Interface edits in a minibinder against a Streptomycetaceae histidine kinase

The starting design was an 85-residue helical minibinder, modelled with its second and third helices lying against a histidine kinase from Streptomycetaceae. All structures, and all gains, losses and neutral effects described here, were computed rather than measured.

Target sequence: MSDVMAEHEAHAEQLERRVYVGLREDNLDPRHVVALACELLDRSHCTDAVLEVVERSPAEVSPAEMTALARRILDDTGFEPGFDLAPERLEVLRTALRIVARDLHTRGIDGAPEIEVLEDWFPVGAGVRLADGERLDWGSPILPNMCDDPAMALTSLATMIQESLLERTWRVWPVCPRHDLGVHGSERGGAAVWWCAGDGGHLLAPVGELSRVLGRRRGE

Starting binder sequence: SKLITLEEFNEKSDRLTNFAKDPEKLTSEDLEELAEKSRELKKDVKEVKEAAKSGGSELKEFAKELKYLYFQFRKFMFNVFADKR

Co-folded model of the target and the binder:
Amino acid sequence: MSDVMAEHEAHAEQLERRVYVGLREDNLDPRHVVALACELLDRSHCTDAVLEVVERSPAEVSPAEMTALARRILDDTGFEPGFDLAPERLEVLRTALRIVARDLHTRGIDGAPEIEVLEDWFPVGAGVRLADGERLDWGSPILPNMCDDPAMALTSLATMIQESLLERTWRVWPVCPRHDLGVHGSERGGAAVWWCAGDGGHLLAPVGELSRVLGRRRGE
Amino acid sequence: SKLITLEEFNEKSDRLTNFAKDPEKLTSEDLEELAEKSRELKKDVKEVKEAAKSGGSELKEFAKELKYLYFQFRKFMFNVFADKR
């Protein structure tokens, strides 16, 4: 990609972020919408919403119309606000992590793990730092749009943690005590569960409730 | 100092995934060998990732592709280990 094209892409992203913040805070600056539309047009992204913004006089577009056009433009570009612009998504993950942390005790992992935003990844995502300092961020970080549904966020986080722990030691966790098989994080009935494939499939436990079926490791 | 190439990664990855194609035929010793070889492959990928931090755009793009391929490999191996335990 040429330096000119990279400069245009960075500028468009900056405008998308400003427009998103304006929409979120109900303080949209129509000049940012016009600038974004012009930048997208220069990149040959000639959607109906972009053309409408560029071709109409600012005096002809009501604030409500500009808001609708701005939402359409962001939708058309596929813009997804990151954790810095949508910090409530991080709170969804922190809540989910507290739930998964209860299950980590069955693996002998104690302490309070924390969500860590992985700024050096593309796209920017979230990983987990264990209390011992180990990062569980290798592979497939949690993306911001996975946080819109708490059950999806919990399932994705449990799965990411499970896969990262396997890579750490190559020992499977959790394990179904009846079938001696690794279980899988799965979304079933709108809930995050640990699912065992044995005997055609069965629920082992909801995520966060493994200790009810596996017990906790004792420090005795 | 030589970084793994894409061809070498694919050769190693394919050999391991083909070896583990029928998990039910794997012995405990086979799983231990798979774990060891998987650690070696991770090390190869990690070396490329580290070199890419200070490298040019071509090396950074290679590191991204290799990381994606390694993630797919890891996902496959997780299912092998989970189904065999």
């Amino acid at each position: 990609m040429s330096d000119v094209m990279a400069e245009h892409e960075a500028h468009a992203e900056q405008l998308e972020r400003r427009v998103y913040v304006g929409l979120r805070e109900d303080n949209l600056d129509p000049r940012h919408v016009v600038a974004l539309a012009c930048e997208l047009l220069d990149r040959s992204h000639c959607t109906d919403a972009v053309l409408e913004v560029v071709e109409r006089s600012p005096a002809e577009v009501s604030p409500a119309e500009m808001t609708a056009l701005a939402r359409r433009i962001l939708d058309d570009t596929g813009f997804e606000p990151g954790f810095d612009l949508a910090p409530e998504r991080l709170e969804v993950l922190r809540t989910a992590l507290r739930i998964v942390a209860r299950d980590l005790h069955t693996r002998g992992i104690d302490g309070a793990p924390e969500i860590e935003v992985l700024e050096d990844w593309f796209p920017v995502g979230a990983g987990v730092r264990l209390a011992d300092g180990e990062r569980l961020d290798w592979g497939s970080p949690i993306l911001p749009n996975m946080c819109d549904d708490p059950a999806m966020a919990l399932t994705s986080l449990a799965t990411m943690i499970q896969e990262s722990l396997l890579e750490r030691t190559w020992r499977v966790w959790p394990v179904c005590p009846r079938h001696d098989l690794g279980v899988h994080g799965s979304e079933r009935g709108g809930a995050a569960v640990w699912w065992c494939a044995g005997d055609g499939g069965h629920l082992l436990a909801p995520v966060g409730e493994l200790s009810r079926v596996l017990g906790r490791r004792r420090g005795e | 100092s030589k970084l793994i190439t894409l061809e070498e990664f694919n050769e190693k990855s394919d050999r391991l995934t083909n070896f583990a194609k029928d998990p039910e035929k794997l012995t405990s010793e086979d799983l231990e060998e798979l774990a060891e070889k998987s650690r070696e492959l991770k090390k190869d990928v990690k070396e490329v990732k580290e070199a890419a931090k200070s490298g040019g755009s071509e090396l950074k793009e290679f590191a991204k592709e290799l990381k994606y391929l390694y993630f797919q490999f890891r996902k496959f191996m997780f299912n092998v280990f989970a189904d065999k335990r």

On binder helix 2, A35, S38 and R39 lay against target W170, while K42 and V45 met target W138. Helix 3 ran from target W121 past the acidic E163 and E167 to a patch around L166 and H184. Each candidate was made from the best design so far, called the parent. All edited positions belong to the binder.

The first candidate combined Y to I at position 70 with M to I at position 77. Y70 had touched target W138 and hydrogen-bonded to E167, and M77 had rested on target W170. The predicted effect of the pair was much weaker binding. No reliable bound arrangement emerged. Beta-branched isoleucine may have suited this helix poorly, but the two effects could not be separated.

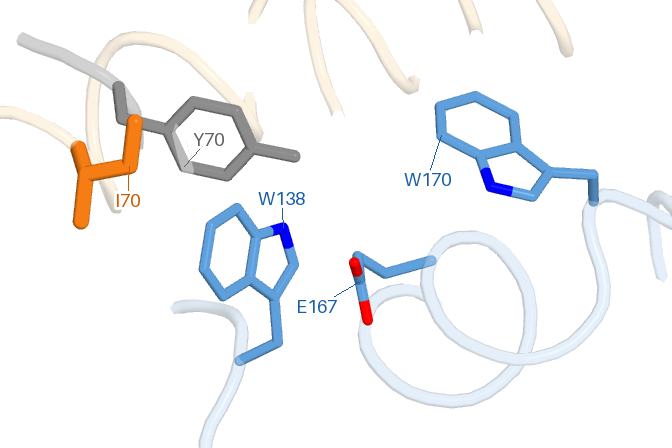
Y to I at position 70, with the old side chain gray, the new one orange and target W138, E167 and W170 blue. Here and below, any dashes link polar atoms that lie close in one sampled model; the text goes by what most predictions agree on, which may be fewer bonds.

The next edit was Y to F at position 70, removing the hydroxyl from the ring beside target W138 and E167. In predicted binding, this variant was impaired. Its placement was uncertain, but the result suggested that the hydroxyl's bond to E167 helped hold this parent in place.

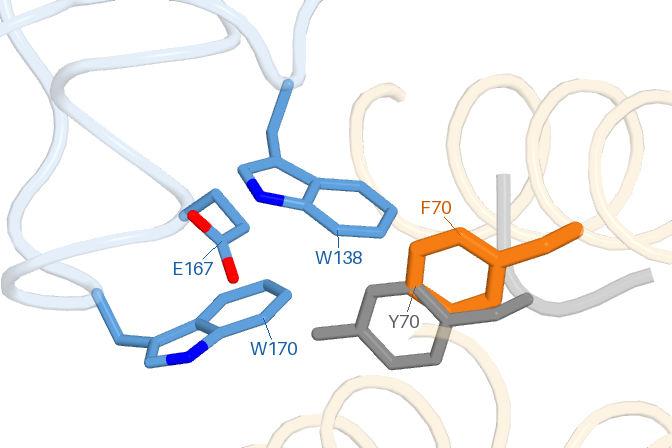
Y to F at position 70, beside target W138, E167 and W170.

R to Y at position 39 was paired with F to L at position 81. Both original residues had contacted target W170, and F81 also met L166. With these edits applied, computed binding was much reduced. The model could not place the binder with any assurance. Losing a broad ring from this hydrophobic patch was one plausible cause, although neither edit was tested alone.

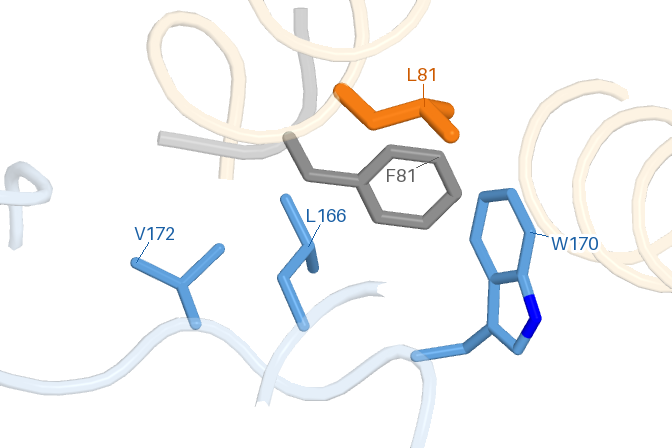
F to L at position 81, near target L166, W170 and V172.

Another candidate carried A to V at position 35, next to target W170, and F to I at position 78, where the ring had met target Q162, L166 and H184. Relative to the parent, it was predicted to bind far worse. No dependable complex was obtained. Isoleucine may have covered the ring's site poorly, or valine may have disturbed helix 2.

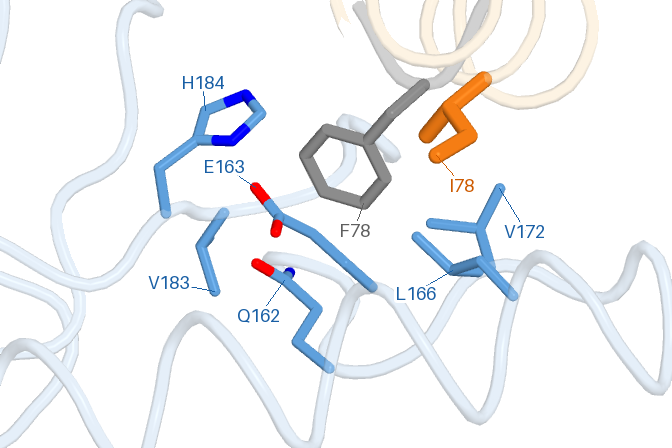
F to I at position 78, among target residues including Q162, L166 and H184.

Y to E at position 70 came with A to F at position 82. Y70 had bonded to target E167, and A82 had sat against target G182, the two backbones sharing a hydrogen bond. As modelled, these edits made the design a much looser binder than the parent. Its position was unresolved. Charge repulsion near E167 and crowding at G182 were both reasonable explanations.

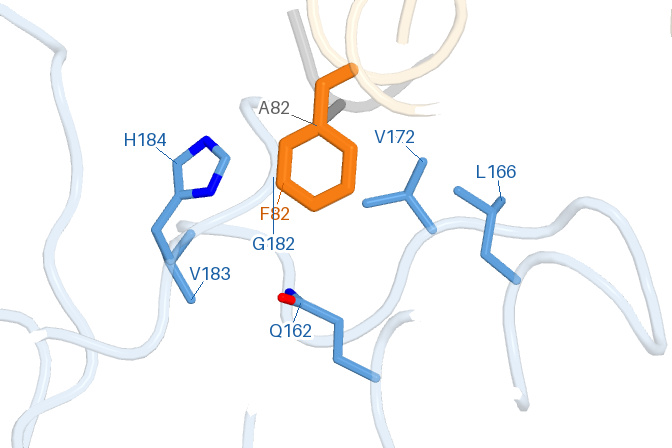
A to F at position 82, near target G182, V183 and H184.

K to Q at position 67 was combined with K to Y at position 75. K67 had leaned on target W121, whereas K75 only grazed target E163. The predicted effect was that binding became neither stronger nor weaker. The replacements kept much the same contacts, which may explain the result, and binder K46 newly reached target W138. The starting design remained the parent.

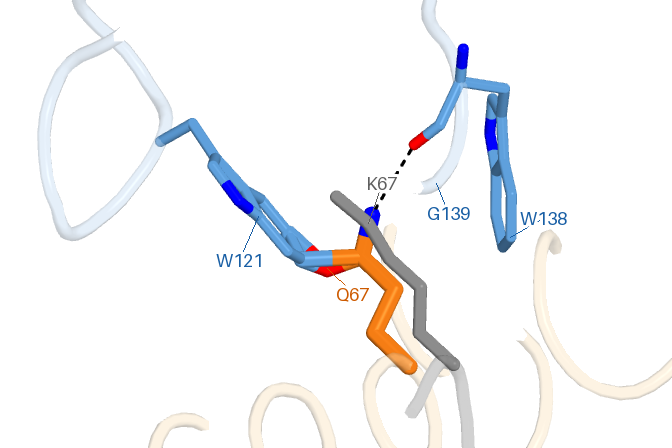
K to Q at position 67, beside target W121, W138 and G139.

The lysine against target W121 was then edited alone, K to T at position 67. In computed binding, the variant was greatly improved, and it became the parent. T67 left W121 and merely brushed target G139. Farther away, binder D83 gained a hydrogen bond to target H184, while binder R85 lost its salt bridge to target D180. Threonine's own contacts did not explain the gain. A side chain shorter than lysine or glutamine may have let the helix settle more favorably.

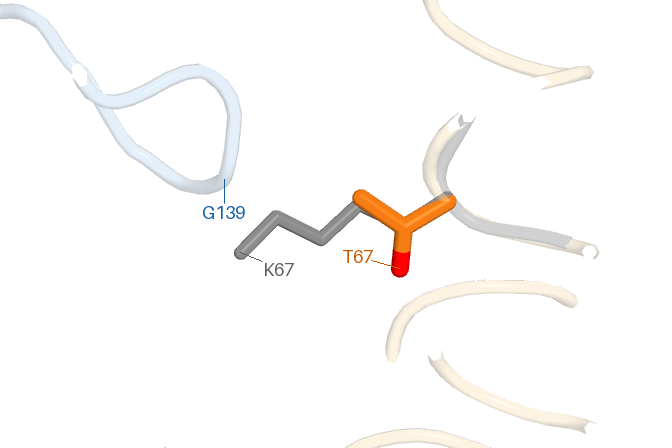
K to T at position 67 near target G139, with the old binder laid onto the new pose.

K to R at position 64 accompanied F to L at position 78. K64 had touched target F122, and F78 had nestled among target Q162, E163, L166, V172 and H184. With both edits applied, modelled binding was sharply reduced, and no clear docking was found. Together with the earlier isoleucine result, this hinted that position 78 needed an aromatic ring, though each test included a second edit.

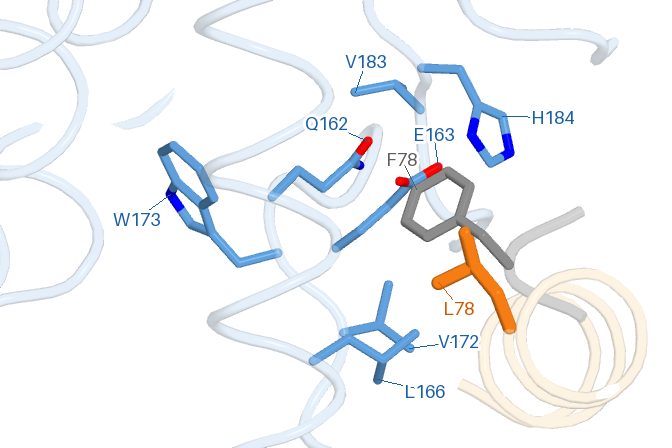
F to L at position 78, among target Q162, L166, V172 and H184.

The same ring, in the same pocket, was next edited from F to Y at position 78. Relative to the parent, this candidate was predicted to bind better, and it was carried forward. Y78 preserved the packing and added hydrogen bonds to target Q162 and the backbones of W173 and V183. The hydroxyl apparently satisfied polar groups that phenylalanine could not. Elsewhere, binder K49 bonded to the target W138 backbone, binder R74 formed a salt bridge with target D137, and binder R85 touched target D180, while binder D83 lost its bond to target H184.

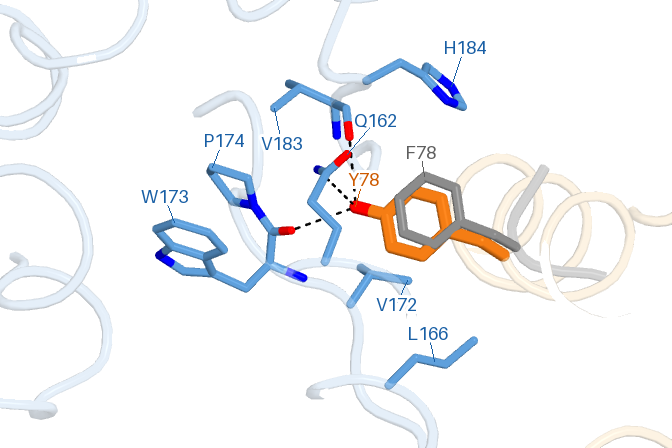
F to Y at position 78, with target Q162, W173, V183 and their neighbors.

K to E at position 60 reversed the charge of a residue resting on target F122. The edit was predicted to make the design a looser binder than the parent. E60 held no lasting contact with the target, and binder R85 left target V175. Lysine's longer, positively charged side chain was probably a better partner for an aromatic ring than a carboxylate was.

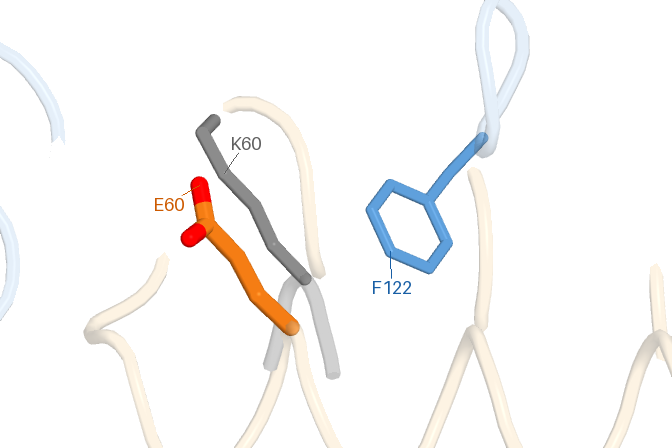
K to E at position 60, with target F122.

On helix 2, A to R at position 35 was joined by K to R at position 49. A35 had touched target W170, while K49 had met target W121 and bonded to the W138 backbone. The computed effect was much stronger binding, and this candidate became the parent. R35 stayed on W170. R49 lay against target W121, F122 and P141 and hydrogen-bonded to the backbones of F122, P123 and W138. Binder L31 and L34 also reached W170 as S38 left it, while binder K42 lost packing against target E167 and binder R74 lost its salt bridge to target E163. Arginine can donate hydrogen bonds in several directions, which plausibly suited this target loop, but neither edit could be credited alone.

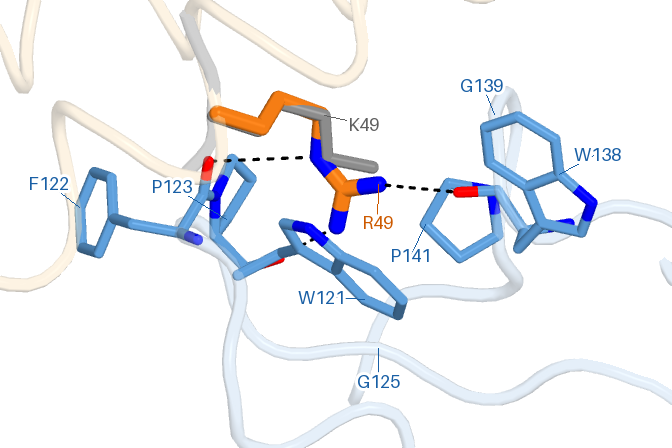
K to R at position 49 near target W121, F122, P123, W138 and P141, with the old binder laid onto the new pose.

A to W at position 82 replaced the alanine whose backbone bonded to target G182. In predicted binding, the variant was severely impaired. No trustworthy complex resulted. As with the earlier candidate containing phenylalanine here, the close approach of the two backbones probably left too little room for a ring.

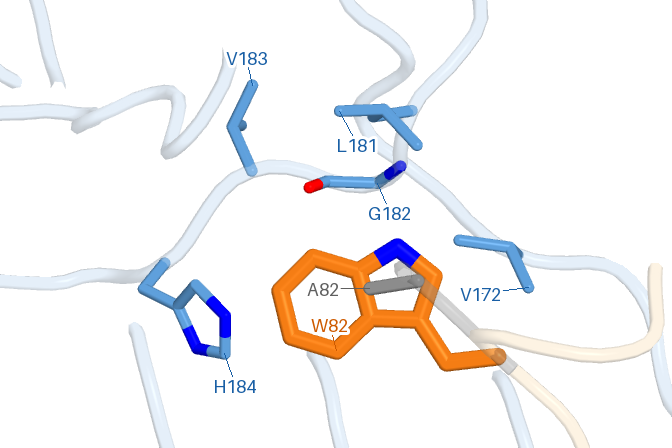
A to W at position 82, near target L181, G182 and H184.

K to E at position 64 altered another lysine lying on target F122. With this edit applied, predicted binding was reduced. E64 scarcely reached F122, and the loss extended to binder R49's bond to target W138, binder E50's contact with target W121 and binder R74's salt bridge to target D137. As at position 60, an acid seemed ill suited to this target loop, which already carried E119 and D120.

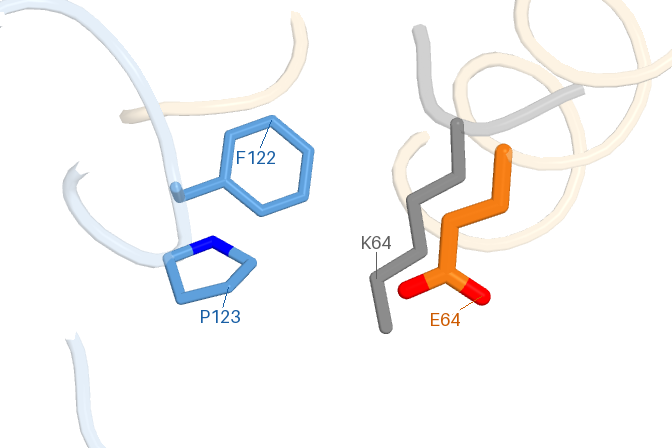
K to E at position 64, beside target F122 and P123.

R to Q at position 74 changed a residue that had formed a salt bridge with target D137, bonded to S164 and touched S140 and E163. Relative to the parent, the candidate was computed to bind about the same, and it was not kept. Q74 hydrogen-bonded to D137 and still met E163, although binder Y70 lost contact with target S140. A neutral polar group could apparently stand in for the charge.

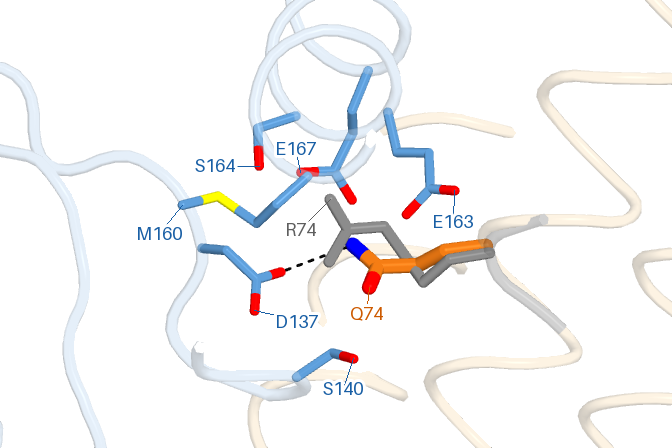
R to Q at position 74, among target D137, S140, E163 and S164.

S to K at position 57 was combined with K to H at position 75. S57 had hydrogen-bonded to target E9, and K75 had only skimmed target E163. As modelled, the pair made the binder neither tighter nor looser, and the parent stood. K57 touched target D76 instead, and H75 bonded to E163. These changes may have offset each other, or both sites may have contributed little.

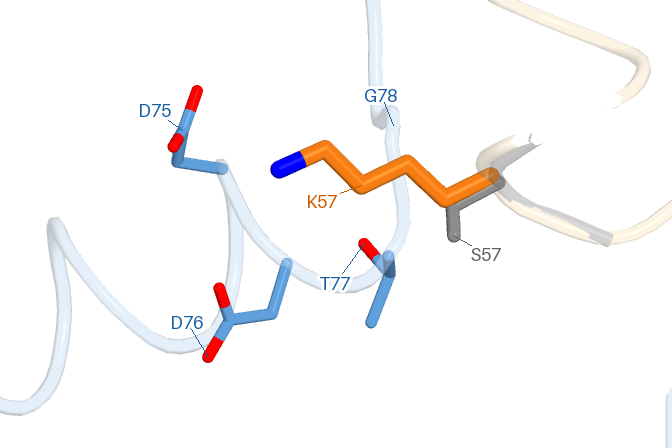
S to K at position 57 near target D75, D76, T77 and G78, with the old binder laid onto the new pose.

K to I at position 53 replaced a lysine that had bonded to the target E119 backbone and touched D120. The predicted effect was little change in binding, so the edit was not retained. I53 rested against target D120, W121 and F122, and binder R49 gained a bond to the W121 backbone. The new contacts perhaps balanced the lost hydrogen bond.

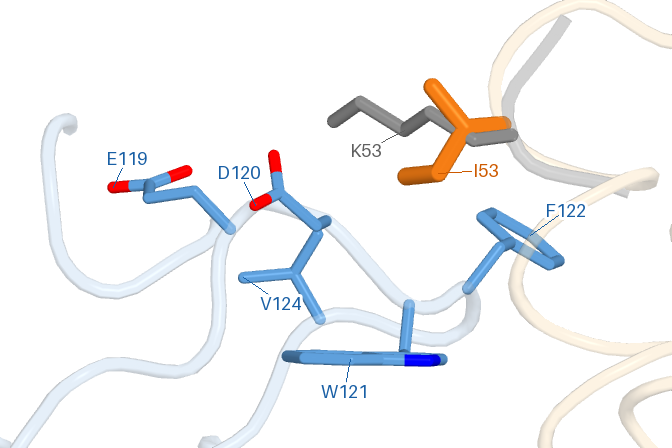
K to I at position 53, beside target E119, D120, W121 and F122.

K to E at position 42 was paired with R to V at position 74. K42 had touched target W138 and G139 and formed a salt bridge with E167, while R74 had engaged target D137, S140, E163 and S164. In modelled binding, this variant was impaired. The binder shifted, with E42 close to the like-charged E167 and V74 touching only E163. Binder S38, V45 and Y70 gained contacts with target tryptophans, while L31 and K46 lost some. Repulsion and the loss of polar bonds at position 74 could each have contributed.

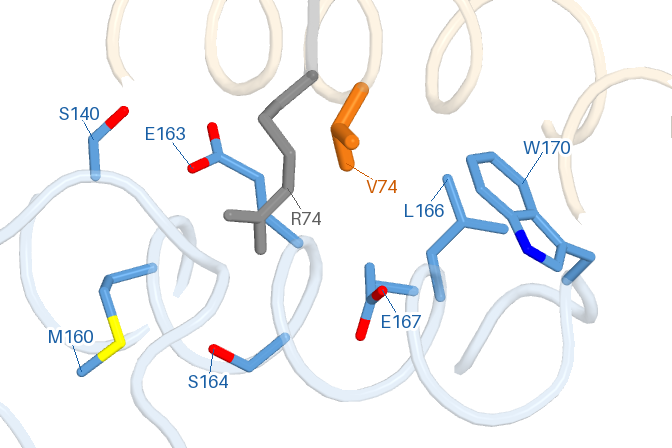
R to V at position 74, among target S140, E163, S164 and E167.

The best design overall carried A to R at position 35, K to R at position 49, K to T at position 67 and F to Y at position 78. It was predicted to bind far better than the starting design, and its interface was modelled with confidence.

Final binder sequence: SKLITLEEFNEKSDRLTNFAKDPEKLTSEDLEELREKSRELKKDVKEVREAAKSGGSELKEFAKELTYLYFQFRKFMYNVFADKR

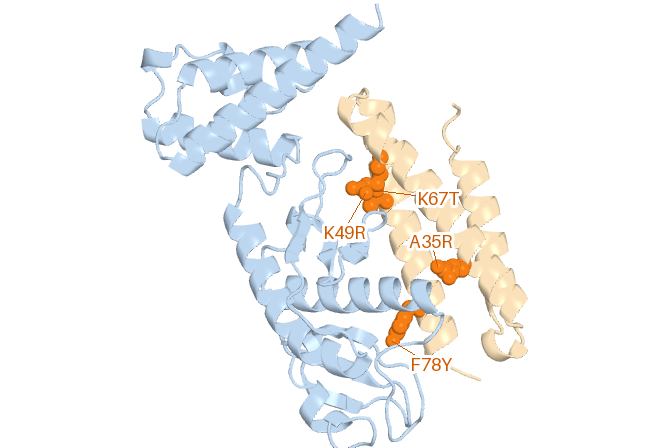
The final complex, with the target pale blue, the binder pale orange and side chains that differ from the start as orange spheres.

Taken together, the predictions favored a binder that covered the target's exposed aromatic residues and hydrogen-bonded to its loop backbones. The clearest single preferences were a short threonine at position 67 and a tyrosine at position 78, whose ring met target L166, V172 and H184 while its hydroxyl found polar partners. Arginines at positions 35 and 49 were favored as a pair, one on target W170 and the other along the loop around target F122. Binder L31, L34, M77 and F81 supplied hydrophobic cover for W170, and lysines at positions 60 and 64 lay against F122. Near the target's acidic residues, the best design kept K42 and Y70, while position 74 accepted either arginine or glutamine.

The predictions disfavored glutamate at position 60 or 64, a bulky ring in place of the small A82 and, in the starting design, removal of the Y70 hydroxyl. Paired edits argued more tentatively against aliphatic residues at position 78, a smaller side chain at position 81 and acids facing target E167. Positions 53, 57 and 75 tolerated the replacements tried, with no predicted gain.